The target is an extracellular membrane CFEM domain-containing protein from Pyricularia.

Target sequence: MKTTFFALVGAVFATVALAGKTTSICMSVYNKQLTDSTICTKAGAEYLGNGICCIDSSKAIQKATYESNCDEQSGTVKDTGNACS

Starting binder, the first parent: LARLMRQVRRLVSGLFVSLGIEDPDLEREVIREVERIILENINDPDRAIRKIRKYLYRRLEPDSKEAKEYIEEALSAIHDVIEWHNARVRASQ

This is the structural model for those sequences.
């Protein structure tokens, strides 16, 4: 019997409540993560360690600044999509 | 120079998203004018930013405190990328 799971899935996503902030990383041309925290903190974003930056999707200029900082290090930003904070 | 202009385009695009402006022709116009001002004032970042501020306020006509704050945030980030570019040039001399 497969009758009730799709309504529950919607509610589970709604309970995350922290939607709007997702993690991003800066990847080098050698497909290796750059771990310099200033890429993140100079954009005013929360640094979570291990090269992981918590970016608020509602702050488009902060996102653009993070991308610029990553580009300054010859990297490319990847939005990992994981909720943070 | 190409990195600087790529960074500037990202920052202007982020500004347009923050302002809620969905006008690709205007966005391209603003990007081109900001790039022109930067090139003409590359050796004086403070002057470049003063001219960009004047241009953005004239062209975008921000009508709220929030819109003005977005413009100033973008200007601060643009100032940084200009200074980074100039530092790279000095290091290569």
């Amino acid at each position: 019997m497969k009758t009730t799971f799709f309504a529950l899935v919607g509610a589970v996503f709604a309970t995350v409540a922290l939607a709007g902030k997702t993690t991003s990383i800066c990847m080098s041309v050698y497909n290796k993560q750059l771990t310099d925290s200033t890429i993140c903190t100079k954009a005013g974003a929360e640094y979570l360690g291990n090269g992981i930056c918590c970016i608020d999707s509602s702050k488009a200029i902060q996102k653009a600044t993070y991308e610029s900082n990553c580009d300054e290090q010859s990297g490319t930003v990847k939005d990992t999509g994981n909720a943070c904070s | 120079l190409a990195r600087l202009m790529r960074q500037v385009r990202r920052l202007v695009s982020g500004l347009f998203v923050s302002l809620g402006i969905e006008d690709p022709d205007l966005e391209r116009e603003v990007i081109r004018e900001v790039e022109r001002i930067i090139l003409e004032n590359i050796n004086d970042p403070d002057r470049a930013i003063r001219k960009i501020r004047k241009y953005l306020y004239r062209r975008l006509e921000p009508d709220s405190k929030e819109a003005k704050e977005y413009i100033e945030e973008a200007l601060s980030a643009i100032h940084d990328v200009i200074e980074w570019h100039n530092a790279r040039v000095r290091a290569s001399q």

All the structures and binding outcomes here are computed predictions, and none has been measured.

Q: What does Arg10Pro do in the binder's first helix?

A: It is predicted to be very harmful. Arg10 lies against the target's Glu67 and Asp71 and forms a salt bridge with the latter, whereas the mutant cannot be placed reliably on the target. Proline removes the positive charge and probably also distorts the helix.

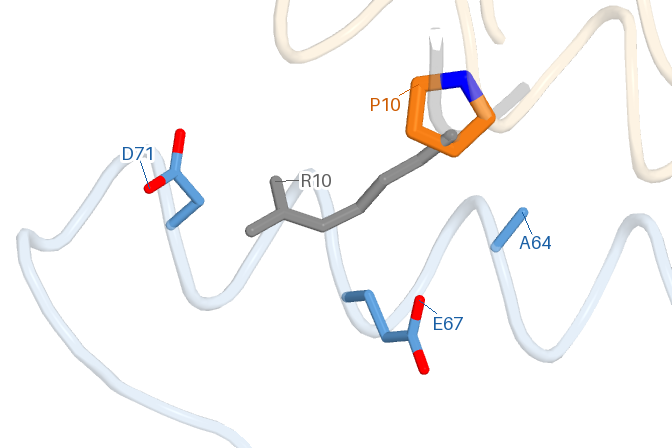
Arg10Pro, with the old side chain in gray, the new one in orange, and target residues Ala64, Glu67 and Asp71 in blue. Here and below, any dashes link polar atoms that lie close in one sampled model; the discussion ignores those that don't recur across predictions.

Q: How does Glu73Gln fare in the binder's fourth helix?

A: This mutant is predicted to bind far more weakly. Glu73 rests against the target's Ile61, and with glutamine no convincing complex emerges. The side chains are similar in size, so charge may matter, though that contact does not explain why.

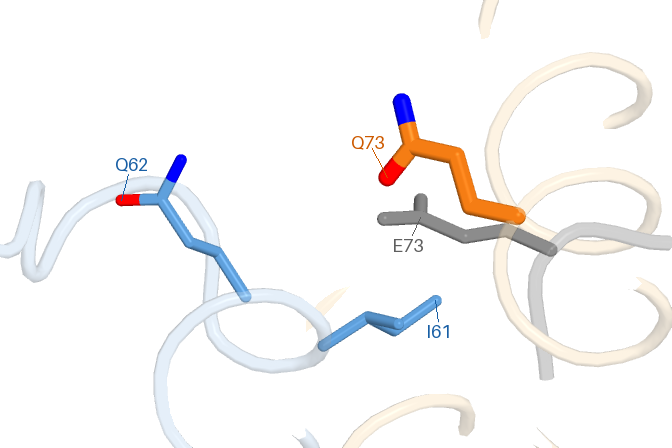
Glu73Gln beside the target's Ile61 and Gln62.

Q: What if Gly14Ala, in the first helix, is combined with Asp80Met, in the fourth?

A: The pair is predicted to be helpful, and this mutant becomes the parent. Ala14 settles against the target's Ala60 and Ile61, which glycine only grazed. Met80 brushes the target's Lys42, Thr65 and Asn69, where aspartate had no lasting contact. Binder Trp84 also gains contact with target Asn69, while binder Ser18 leaves Ile61. The added methyl may fill a small nonpolar gap, but neither substitution can be credited alone.

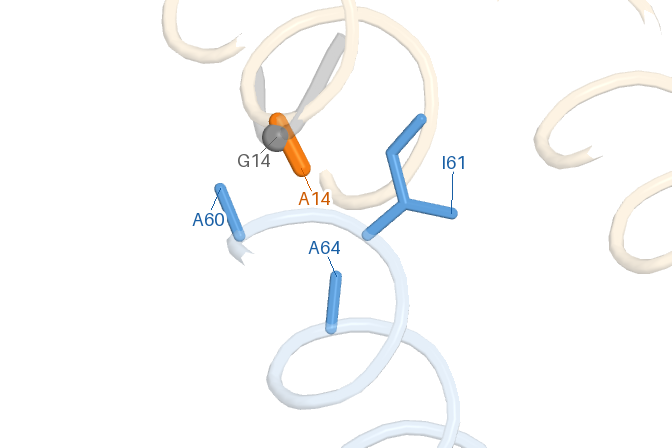
Gly14Ala with the target's Ala60, Ile61 and Ala64.

Q: What comes of Leu1Met, in the loop at the binder's N-terminus?

A: The mutant is predicted to bind more tightly and is carried forward as the parent. Neither side chain stays in contact with the target. Binder Ser18 returns to target Ile61, but no direct interaction explains the gain.

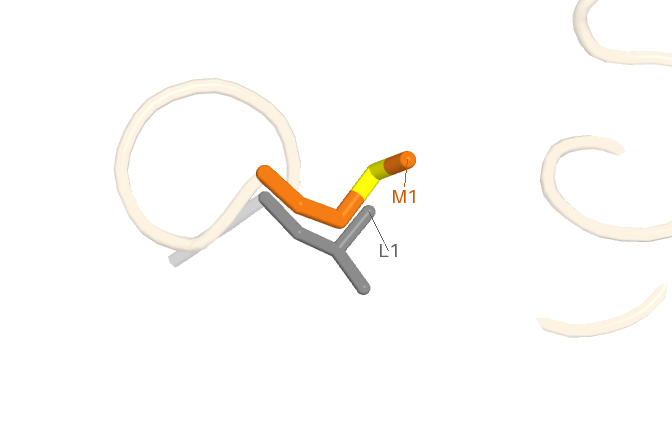
Leu1Met, with no target residue near enough to draw.

Q: How does the binder respond to Arg3Asn, early in its first helix?

A: It is predicted to bind much more weakly. Arg3 lies along the target's Asp71 and Glu72, forms a salt bridge with Asp71, and hydrogen bonds to Ser74 and the Asp71 backbone. Asparagine only skims the two acids, and binder Gln7 loses its hydrogen bond to the backbone of target Ser68. This acidic patch seems to call for more reach and a positive charge.

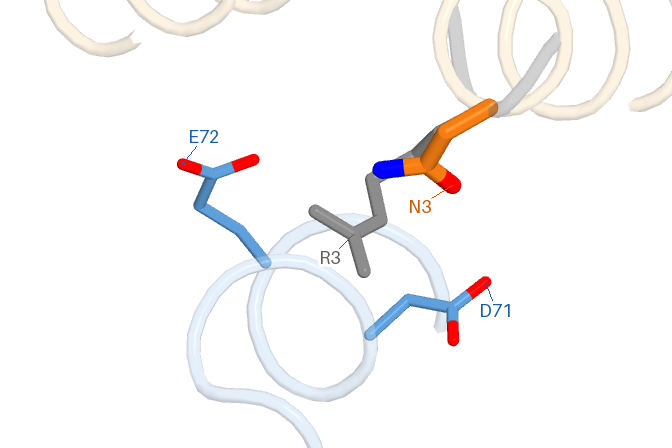
Arg3Asn near target Asp71 and Glu72, with the old binder superimposed on the new pose.

Q: What about Arg88Asp, in the fourth helix?

A: This substitution is predicted to be harmful. Arginine's salt bridge with the target's Glu72 gives way to two neighboring negative charges, which presumably repel.

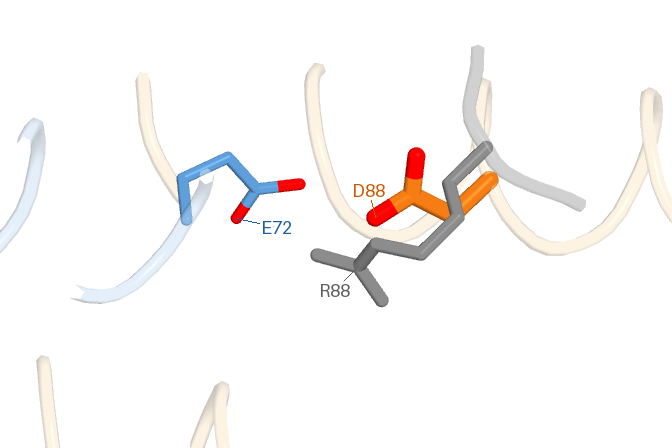
Arg88Asp and the target's Glu72.

Q: What happens with Leu11Ile, in the first helix?

A: The binder is predicted to bind more weakly. Leucine sits snugly against the target's Ala64 and Thr65, while isoleucine only grazes Ala64 and Ser68. Binder Ser18 also loses contact with target Ile61. The two side chains are isomers, so the likely issue is shape: isoleucine branches nearer the backbone and carries less bulk at its tip.

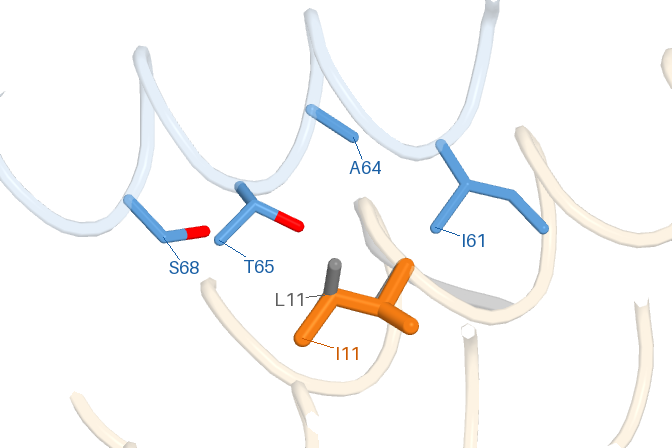
Leu11Ile among target residues Ile61, Ala64, Thr65 and Ser68.

Q: Back in the fourth helix, what does Glu73Phe do?

A: It is predicted to be strongly harmful. The ring keeps glutamate's contact with target Ile61 and adds one with Gln62, so the contacts do not account for the result. Phenylalanine and glutamine both remove a negative charge, which may matter more here than extra packing.

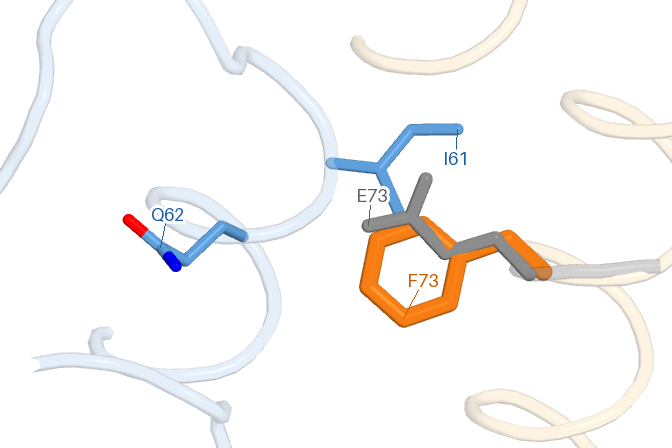
Glu73Phe with target Ile61 and Gln62.

Q: How does Arg10Lys, in the first helix, compare with the parent?

A: It is predicted to be harmless but no real gain, so the parent stays. Arg10 in this parent rests on the target's Ala64 and Glu67 and forms salt bridges with Glu67 and Asp71. Lysine keeps only the Glu67 bridge, and binder Arg3 loses its packing and backbone hydrogen bond with Asp71. A positive charge on a helix-compatible residue, which proline could not supply, appears sufficient.

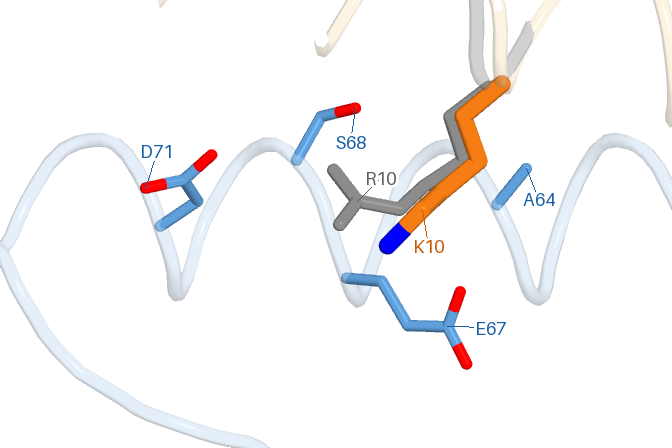
Arg10Lys alongside the target's Ala64, Glu67, Ser68 and Asp71.

Q: What is the effect of Ala14Glu, one turn further along?

A: The mutant is predicted to bind far more weakly. Alanine fits against the target's Ala60 and Ile61, but glutamate yields no reliable bound arrangement. A larger, charged side chain probably cannot be accommodated on this close, nonpolar surface.

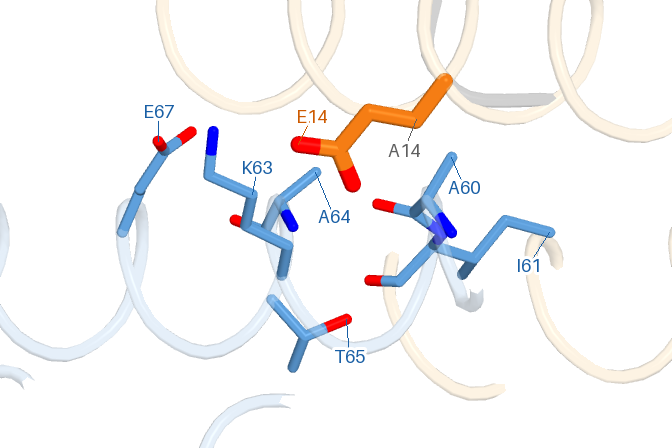
Ala14Glu overlaid on the parent's pose, with target Ala60, Ile61, Lys63, Ala64, Thr65 and Glu67.

Q: What does Trp84Arg do in the fourth helix?

A: It is predicted to be very helpful, and the mutant becomes the parent. Tryptophan simply leans on the target's Glu72. Arginine keeps that contact, adds a salt bridge to it, and hydrogen bonds to target Asn69 and the Ser68 backbone. Binder Arg3 trades its interactions with target Asp71 for a hydrogen bond to the Glu72 backbone, while binder Gln7 gains one to Asp71. A flexible, positive hydrogen bond donor likely suits this polar, acidic site better than a ring does.

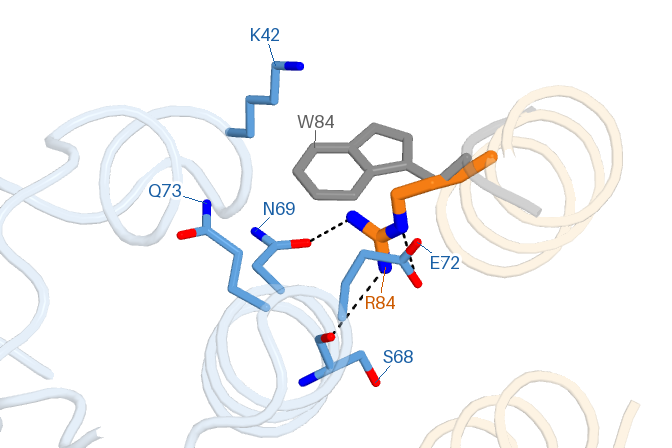
Trp84Arg with the target's Lys42, Ser68, Asn69, Glu72 and Gln73.

Q: And Arg84Phe, at the same binder position?

A: This mutant is predicted to bind more weakly. Phenylalanine still touches target Glu72 but has none of arginine's polar interactions. Binder Arg3 and Gln7 lose their new hydrogen bonds too. Binder Arg3 and Arg10 regain salt bridges with target Asp71, apparently without making up the difference.

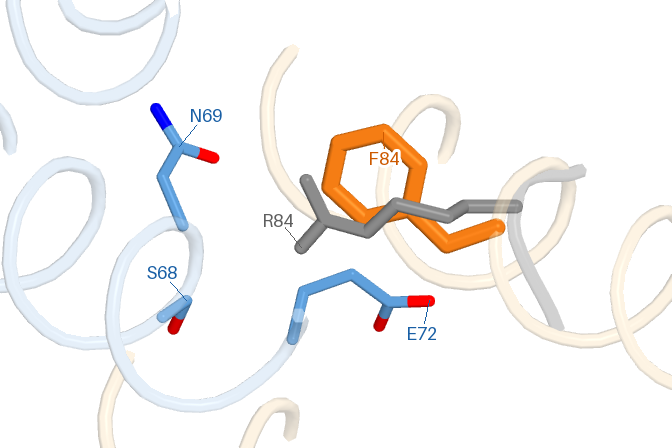
Arg84Phe near target Ser68, Asn69 and Glu72.

Q: How does Leu15Glu fare in the first helix?

A: It is predicted to be harmful. Both side chains merely brush the target's Ile61, so the contacts offer little explanation. Placing a charge beside a nonpolar group may be costly, or leucine may support the binder's own fold.

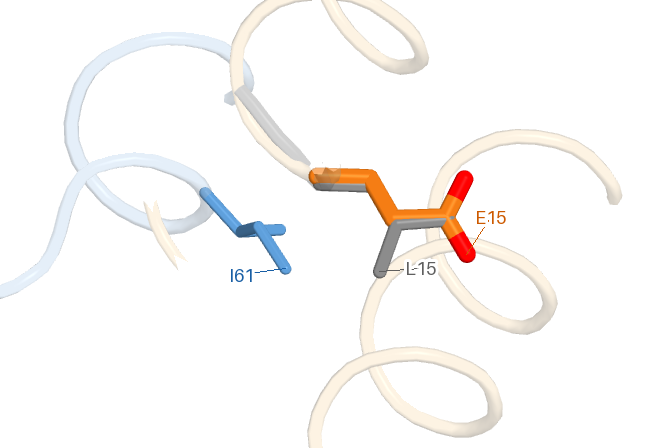
Leu15Glu and the target's Ile61.

Q: What follows from Leu11Ala, in the same helix?

A: The binder is predicted to bind more weakly. Leucine's packing against target Ala64 and Thr65 disappears, and alanine makes no lasting contact. Binder Arg10 gains a hydrogen bond to target Ser68, while binder Arg84 loses its bond to that residue's backbone. Together with the isoleucine mutant, this suggests that both leucine's reach and its shape count.

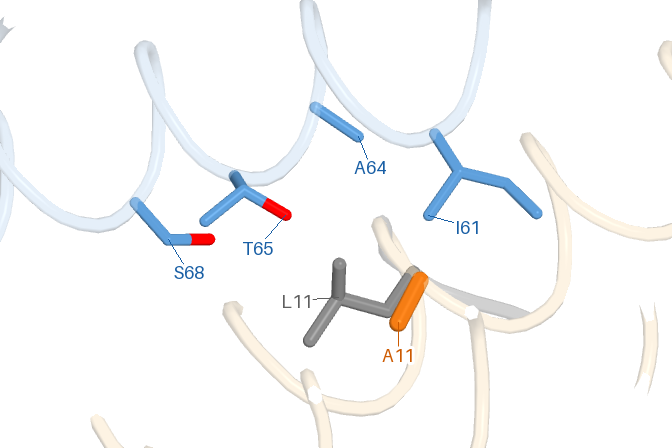
Leu11Ala with target Ile61, Ala64, Thr65 and Ser68.

Q: What happens with Arg84Val, in the fourth helix?

A: The substitution is predicted to be very harmful. Valine retains contact with target Glu72, but the salt bridge and the hydrogen bonds to Ser68 and Asn69 are gone. Binder Arg3 shifts from the Glu72 backbone back to target Asp71, and binder Gln7 loses its bond to Asp71. As with phenylalanine, nonpolar contact seems a poor replacement for arginine's polar network.

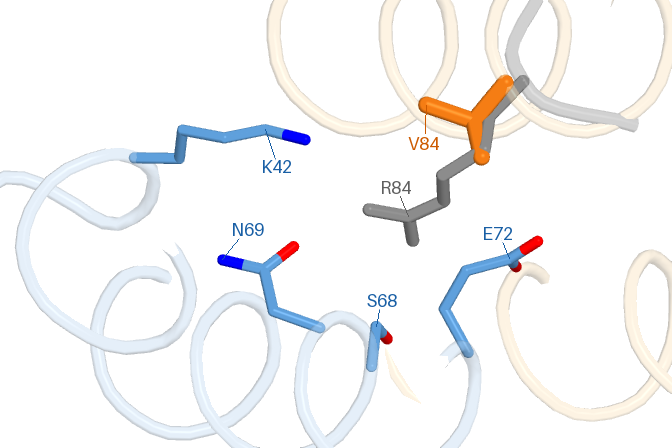
Arg84Val beside the target's Lys42, Ser68, Asn69 and Glu72.

Q: What does Gln7Glu do in the first helix?

A: The mutant is predicted to bind much more weakly. Gln7 rests on target Ser68 and hydrogen bonds to its backbone, as well as to Asp71 and Glu72. Glutamate manages a hydrogen bond to Ser68 but brings a negative charge close to Asp71. Binder Arg3 loses its hold on Glu72, and binder Arg10 its packing on target Glu67, although binder Leu15 and Arg84 gain contact with target Ile61 and Asn69, respectively. The likely cause is the exchange of an amide donor for a group that the target's acids repel.

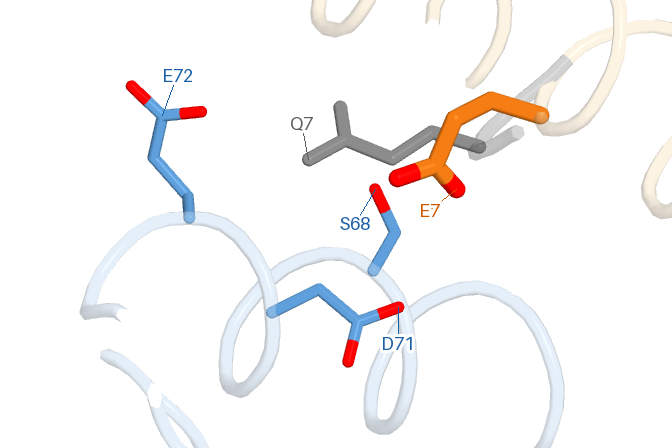
Gln7Glu with target Ser68, Asp71 and Glu72.

The best design overall carries Leu1Met, Gly14Ala, Asp80Met and Trp84Arg. It is predicted to bind far more tightly than the starting binder, and its interface is modelled with confidence.

Final sequence: MARLMRQVRRLVSALFVSLGIEDPDLEREVIREVERIILENINDPDRAIRKIRKYLYRRLEPDSKEAKEYIEEALSAIHMVIERHNARVRASQ

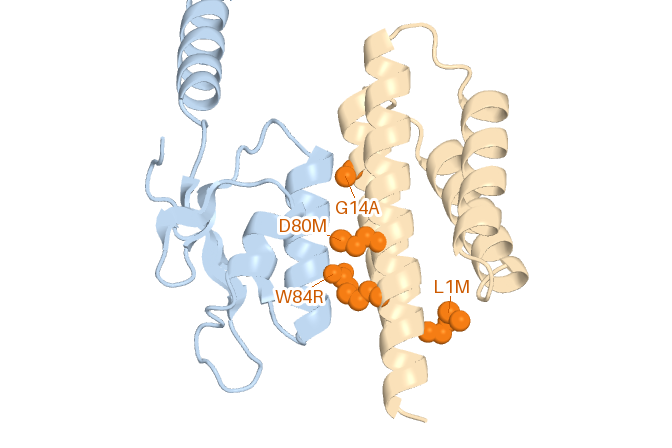
The whole final complex, with the target in pale blue, the binder in pale orange, and side chains that differ from the start as orange spheres.

The predictions favor a binder whose first and fourth helices match two different stretches of the target's helical surface. Against the polar, acidic stretch from Glu67 to Glu72, they favor long positive side chains and hydrogen bond donors: arginine at binder positions 3, 84 and 88, arginine or lysine at 10, and glutamine at 7. Binder Arg6 also forms a salt bridge with target Asp71, though no mutant tests it.

Against the less polar stretch of target Ala60, Ile61, Ala64 and Thr65, they favor a close fit, with leucine at binder position 11, a small residue such as alanine at 14, and leucine over glutamate at 15. Binder Val17 and Tyr70 add untested packing. Binder Glu73 and Met1 are preferred for reasons the contacts leave unclear, and the separate contribution of Met80 is unknown.

On the binder, the predictions argue against acids at 7, 14, 15 and 88, proline at 10, a short neutral side chain at 3, a smaller or differently branched one at 11, loss of the acid at 73, and nonpolar residues at 84.